Editing a minibinder against a BrnT family toxin

The target, a BrnT family toxin from the Terrabacteria group: MPFVSLQFNLEALRKLAERGLAQDDVVSLFRAERVVWTTNPNPRADNSRLVIGPTPAGRMITVVVDRDSDDHGRWHVMTAWDATPAQIKLFRKAG

The starting binder, 89 residues long: MPKFLKTFLKGAKEAKKKGKKYKSTAIIFPKKGSDSDEFDPSEPNVVLELPNDGNPKDQKKFLKELKKYVSKEDYKEFKKEFEKILKEN

Here is the predicted structure of the unmutated complex.
């Protein structure tokens, strides 16, 4: 059975909180009908991705996830922000 | 014991070991089984969140939800190990 895990450290939670976001906003993206999981154009680590989608409140966000170097199914949440117009366009084109 | 249960135990141990209240792990897998080895979030997913707040009500809720996705034998083994980790400092 394929799966991924998301890890949240204190720095990530602090960055989310600065933008009025909680861990539950991020994990709830995967409870939605769909999200976009795509290449990060400005990666700080190998296999960095953007996760774009709506929170339960309908706020469109983008989350940066970096793949764990030792456990390849494990991803670290790095930061999140309100999706840019270009990122919203990517989300809409996928759907 | 399935790999994703071992991942939860690893997450629980890391949280206790580092003593940080806000560290947590979520596990995401397809609601319906998948023939692909790749994770594809385009279909409905199950999300299970590891509680890291020390609250027995949240731990009970997590275990109740987990029970839906594992065999009786795997659940029993996991619960024993999970509760053991929670009792440690």
């Amino acid at each position: 059975m394929p799966f991924v895990s998301l890890q949240f450290n204190l720095e990530a939670l602090r960055k989310l909180a600065e933008r009025g976001l909680a861990q539950d906003d991020v994990v709830s993206l995967f409870r939605a009908e769909r999200v976009v999981w795509t290449t990060n154009p400005n990666p700080r680590a190998d296999n960095s991705r953007l996760v774009i989608g709506p929170t339960p409140a309908g706020r469109m966000i983008t989350v940066v996830v970096d793949r764990d170097s030792d456990d390849h199914g494990r991803w670290h949440v790095m930061t999140a922000w309100d999706a840019t117009p270009a990122q919203i366009k990517l989300f809409r084109k996928a759907g | 014991m399935p790999k994703f249960l071992k991942t939860f135990l690893k997450g629980a141990k890391e949280a206790k070991k580092k003593g940080k209240k806000y560290k947590s792990t979520a596990i995401i897998f397809p609601k319906k089984g998948s023939d692909s080895d790749e994770f594809d979030p385009s279909e409905p997913n199950v999300v299970l969140e590891l509680p890291n707040d020390g609250n027995p009500k949240d731990q009970k809720k997590f275990l109740k939800e987990l029970k839906k996705y594992v065999s009786k034998e795997d659940y029993k083994e996991f619960k024993k190990e999970f509760e053991k980790i929670l009792k440690e400092n």

The site combines the target's N-terminal strand, a helix bearing Q23, D24, V27, F30 and R31, and nearby R74. The binder's first strand pairs with the target's through backbone hydrogen bonds, its second strand lies against the target helix, and its first helix reaches target F3 and R74. Structures and outcomes alike come from computation, with nothing measured at the bench. Edits always name binder residues, and each step modifies the reference, the best design so far.

Step 1. Problem: How do F29M in the first strand and V47I in the second affect the starting design? Solution: The variant ranks far lower, with no reliable placement on the target. Binder F29 rests on target M1 and F3, and binder V47 on target V27, F30 and R31. Losing the ring or crowding the helix with isoleucine could be responsible.

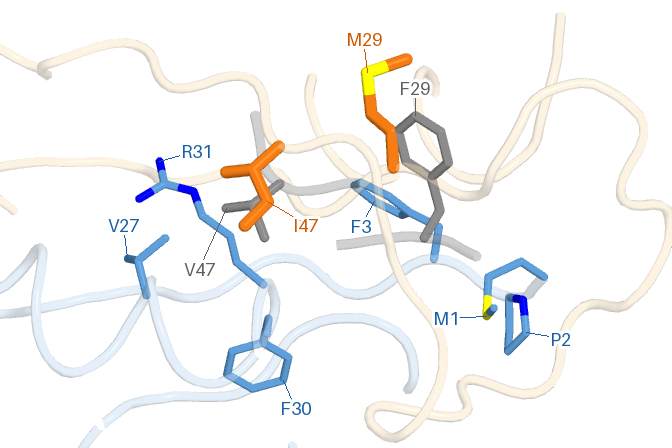
V47I and F29M near target M1, F3, V27, F30 and R31, with old side chains gray, new ones orange and target residues blue. These views use one predicted model apiece and draw its polar contacts as dashes; the discussion ignores those that don't recur across predictions.

Step 2. Problem: What follows from F39V in a loop and E49P in the second strand? Solution: The pair comes out far behind in the prediction, its binding mode uncertain. Valine probably cannot cover target F3, V4 and F30 as binder F39 does. Proline suits strands poorly and cannot keep binder E49's hydrogen bond to target Q23 or salt bridge with R31.

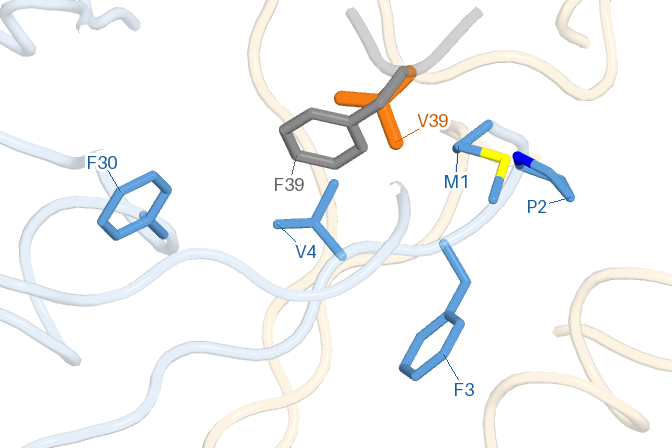
F39V beside target F3, V4 and F30.

Step 3. Problem: How does the first strand take I28W and F29Y? Solution: The design ranks far lower and yields no trustworthy complex. Binder I28 pairs its backbone with target V4 and nestles against V4, L6 and F30, where tryptophan may be too large. The hydroxyl added at binder position 29 is not tested separately.

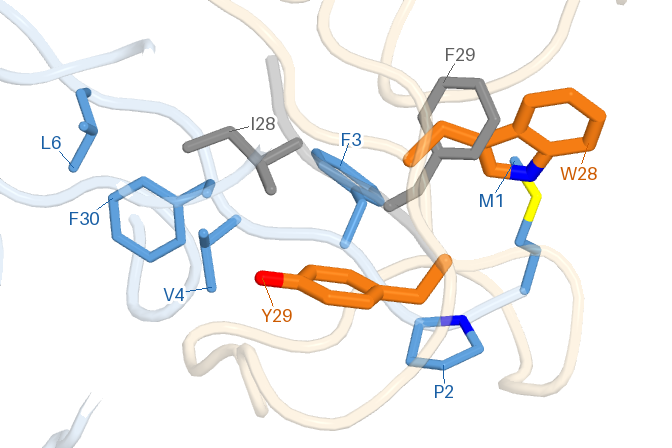
I28W and F29Y, overlaid on the earlier pose, with target M1, F3, V4, L6 and F30.

Step 4. Problem: What do G11D in the first helix and E49Y do? Solution: This variant comes out far ahead in the prediction and becomes the reference. Binder D11 forms a salt bridge with target R74, where glycine had no stable contact. Binder E49 put a negative charge near target D24; tyrosine hydrogen-bonds to D24 instead and lies against Q23 and V27, though the salt bridge with R31 goes. Binder I28 also shifts from target L6 toward V27 and R31. Either edit, or both, may supply the gain.

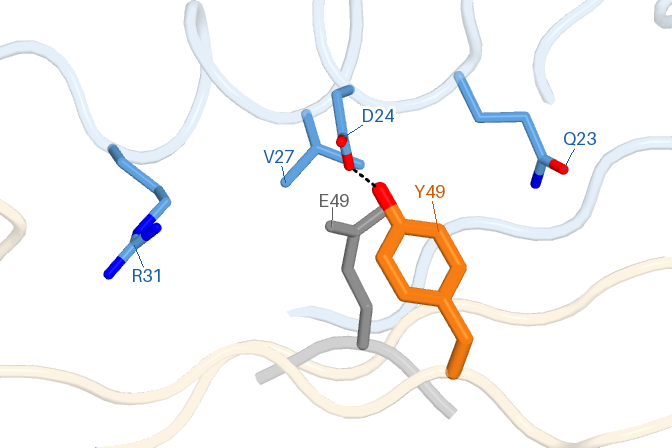
E49Y among target Q23, D24, V27 and R31.

Step 5. Problem: Where do V47A and Y49E, both in the second strand, leave the design? Solution: It ranks lower. Binder A47 gains a backbone hydrogen bond to target R31 but loses valine's contact with V27. Glutamate at binder position 49 hydrogen-bonds to target Q23 but again sits near the like charge of D24. Thinner packing and renewed repulsion plausibly outweigh the new bonds.

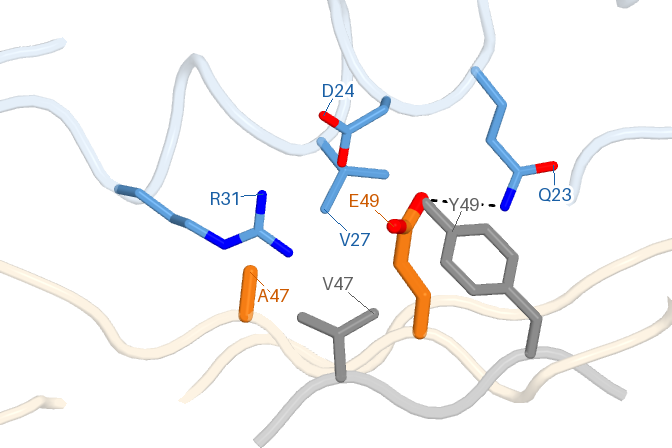
Y49E and V47A facing target Q23, D24, V27 and R31.

Step 6. Problem: What happens with Y22A in a loop and N45G in the second strand? Solution: The prediction puts the variant far behind. Alanine gives up binder Y22's contact with target L10. Glycine keeps binder N45's backbone hydrogen bond to target R31 but loses the side-chain one, and its flexibility may loosen the strand.

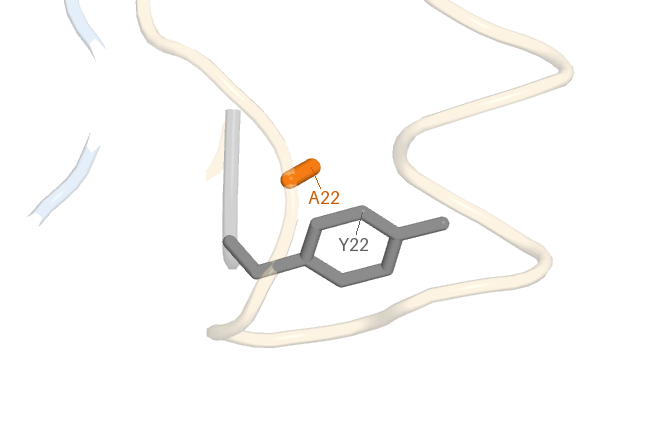
Y22A, with the old binder overlaid on the new pose and no target residue close enough to draw.

Step 7. Problem: How do K10R, Y22K, P30G and N45D fare together? Solution: They rank far lower, and the binder finds no dependable position. The edits remove binder Y22's ring from target L10, binder P30's ring from M1 and P2, and binder N45's amide from R31. Aspartate might be expected to suit arginine, but the other changes obscure its effect. Binder K10 has no lasting contact to lose.

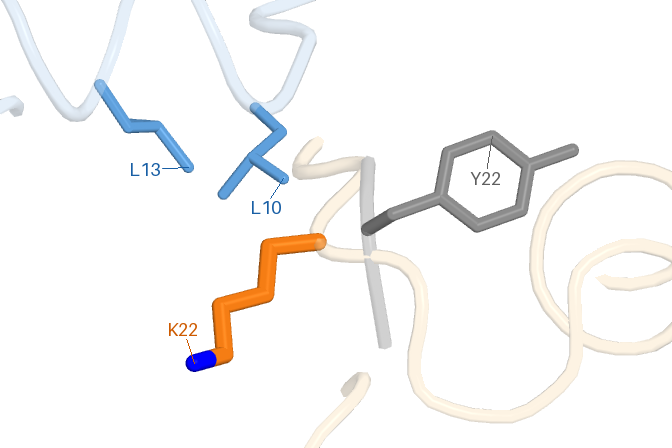
Y22K near target L10 and L13.

Step 8. Problem: What results from the loop edits S36N, E38V and S42T, plus N45R? Solution: The design comes out far behind in the prediction, without a convincing complex. Binder S36 and E38 only graze target P2, while binder S42 rests on target E33. N45R is a likely suspect, replacing a hydrogen-bond partner of target R31 with a like charge.

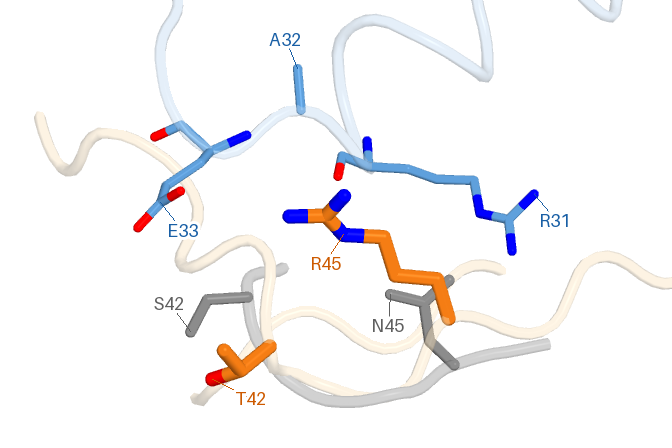
N45R and S42T, overlaid on the earlier pose, by target R31, A32 and E33.

Step 9. Problem: What is the effect of K3P, I28R, F29R and N45R? Solution: The variant ranks far lower and has no credible docking. Arginines replace the nonpolar contacts of binder I28 and F29 and bring positive charge toward target R31. Proline removes binder K3's contact with target F3 and its salt bridge with D71, and may distort the first helix.

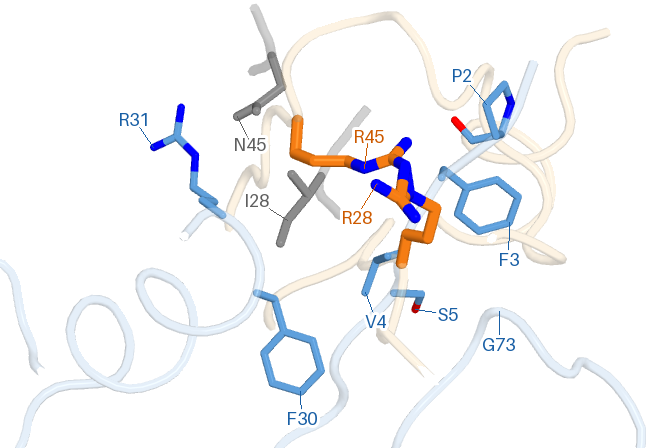
I28R and N45R, overlaid on the earlier pose, near target F3, V4, F30 and R31.

Step 10. Problem: How do F4L, E14K, A26V and Y49W compare with the reference? Solution: They fall far behind in the prediction, leaving the placement unresolved. Leucine offers target M1 and F3 less surface than binder F4, and lysine puts positive charge near target R74. Valine may crowd the spot where binder A26 pairs with target L6. Tryptophan lacks binder Y49's hydroxyl, a natural partner for target D24.

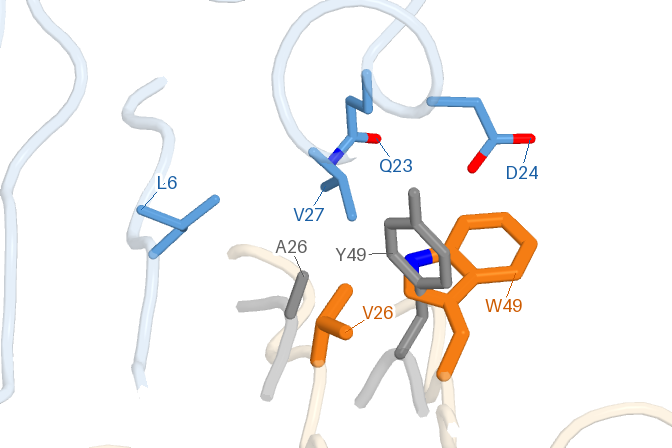
Y49W and A26V, overlaid on the earlier pose, with target L6, Q23, D24 and V27.

Step 11. Problem: What comes of the loop edits K20L and K23S with the strand edits I27V and V46A? Solution: The variant ranks higher and becomes the reference. Binder V27 keeps isoleucine's contacts with target F3 and S5, while binder positions 20, 23 and 46 touch the target lightly or not at all. Elsewhere, binder Y22 now meets target L13, and binder K3 loses its salt bridge with D71. These contacts do not clearly explain the gain.

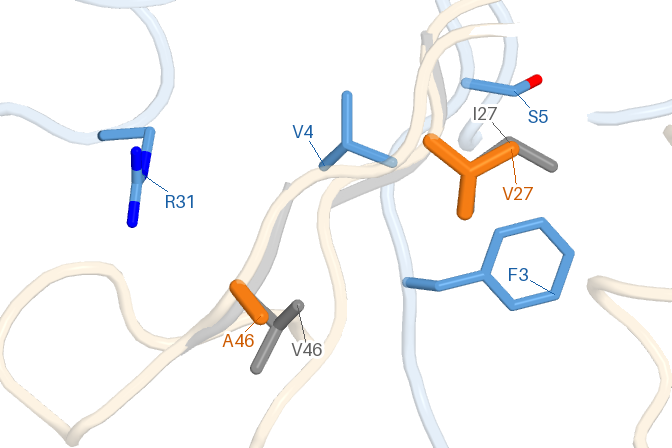
I27V and V46A near target F3, V4, S5 and R31.

Step 12. Problem: What do S24Y, E38R, A46E and Y49L bring? Solution: This design ranks far lower. Binder Y24 keeps the backbone pairing with target F8 but loses serine's hydrogen bond to Q23. Binder L49 touches Q23 alone, giving up tyrosine's contacts with target D24 and V27. Binder positions 38 and 46 are peripheral, so the weakened hold on the target helix is the likelier cause.

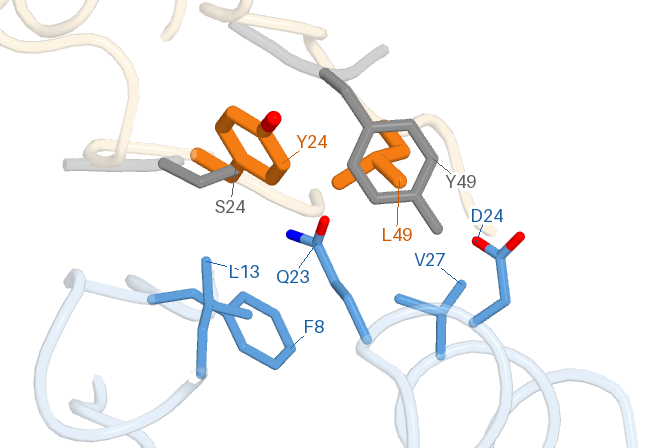
S24Y and Y49L beside target F8, Q23, D24 and V27.

Step 13. Problem: How does the prediction treat Y22N, V27D, E38L and N45E? Solution: They come out far behind, with no settled binding mode. Aspartate puts charge where binder V27 lies against target F3 and S5, probably a poor match. Binder Y22's ring leaves target L13, and glutamate may not reproduce binder N45's hydrogen bonding to target R31.

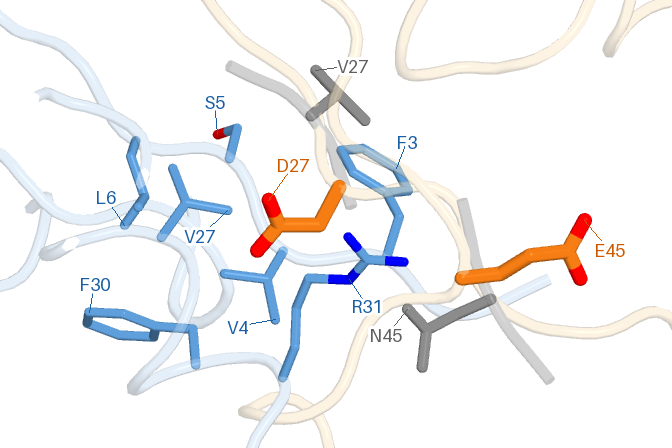
V27D and N45E, overlaid on the earlier pose, near target F3, S5 and R31.

Step 14. Problem: Where do P2A, S24Y, A26V and E38I rank? Solution: They rank far lower, and the modelled complex is unreliable. Binder P2 and E38 have little or no target contact. Binder S24 and A26 pair with target F8 and L6, so larger side chains may obstruct the meeting of the strands, although Y24 keeps its pairing in step 12.

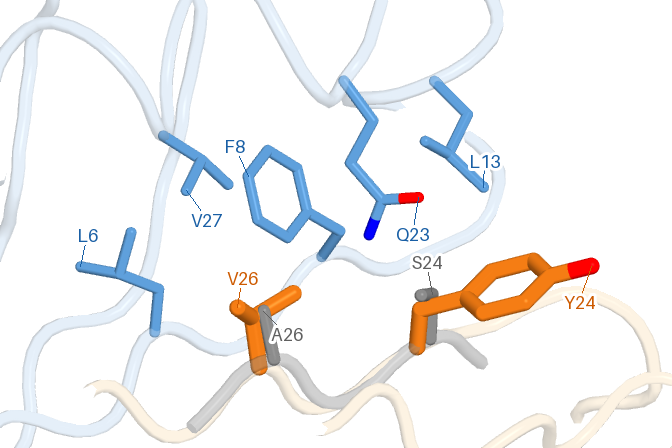
S24Y and A26V with target L6, F8 and Q23.

Step 15. Problem: What happens when D11G, V27I and A46V restore starting residues alongside Y49I? Solution: The variant comes out far behind in the prediction. Glycine forfeits binder D11's salt bridge with target R74. Binder I49 only brushes target Q23 and D24, losing tyrosine's hydrogen bond and its contact with V27. Binder I27 still meets target F3 and S5. A new salt bridge from binder K10 to target D68 apparently cannot compensate.

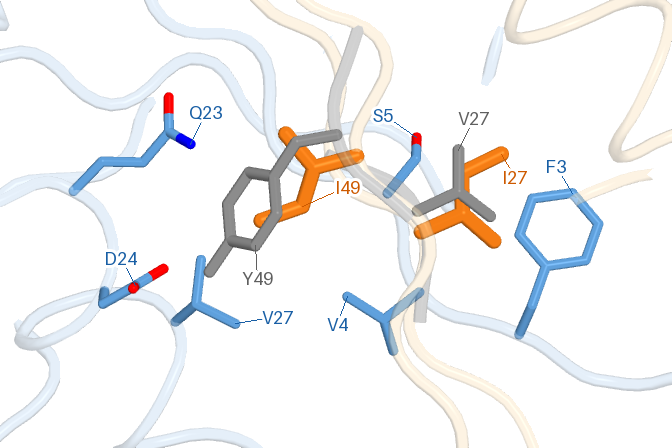
V27I and Y49I near target F3, S5, Q23, D24 and V27.

Step 16. Problem: How do D11L, Y22F, V27I and Y49E perform? Solution: The reference ranks far higher than this variant. Binder L11 cannot pair with the charge of target R74, though binder E14 takes up a salt bridge there. Binder F22 loses the contact with target L13, I27 loses target S5, and E49 keeps only a hydrogen bond to target Q23. The damage may be spread across these sites.

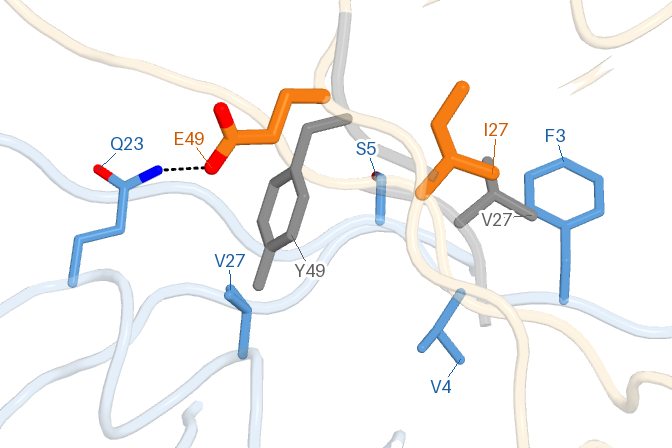
Y49E and V27I, with the old binder overlaid on the new pose, by target F3, S5, Q23 and V27.

Step 17. Problem: What is the outcome of D11S, I28L, F29A and S34A? Solution: The design lands far behind in the prediction. Binder S11 trades the salt bridge with target R74 for a hydrogen bond to Q7. Binder L28 keeps isoleucine's partners, and A29 and A34 lose only faint contacts. With Y49 retained, the result points toward the lost salt bridge, without isolating it.

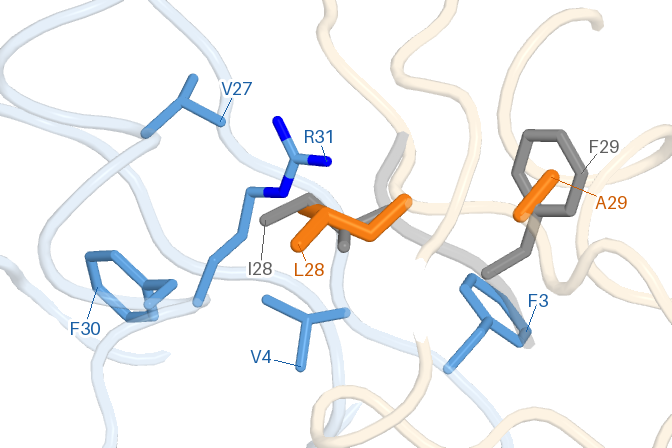
I28L and F29A near target F3, V4, V27, F30 and R31.

The best design is that of step 11, carrying G11D, K20L, K23S, I27V, V46A and E49Y. It ranks far higher than the start, and its interface is predicted with confidence.

Its sequence: MPKFLKTFLKDAKEAKKKGLKYSSTAVIFPKKGSDSDEFDPSEPNAVLYLPNDGNPKDQKKFLKELKKYVSKEDYKEFKKEFEKILKEN

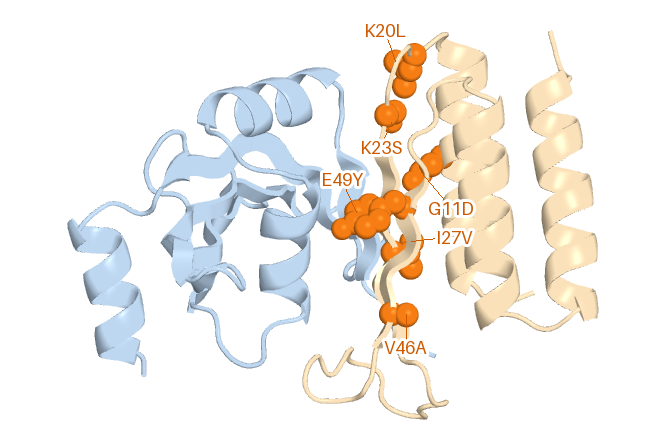
The final complex, with the target pale blue, the binder pale orange and side chains that differ from the start as orange spheres.

The predictions favor a binder whose strand pairs with target F8, L6 and V4, using small side chains at binder positions 24 and 26 and medium nonpolar ones at 27 and 28. Binder F4 and F39 cover target F3, and Y22 reaches target L13. Along the target helix, the favored binder residues are valine at 47 against V27, asparagine at 45 hydrogen-bonding to R31, and tyrosine at 49, which both covers V27 and hydrogen-bonds to D24. Aspartate at binder position 11 complements target R74.

The predictions disfavor designs with bulky or charged replacements in the pairing strand, negative charge facing target D24, positive charge facing R31, or substitutes for the binder's D11, N45 or Y49. Because every step combines edits, these preferences for individual positions remain inferences.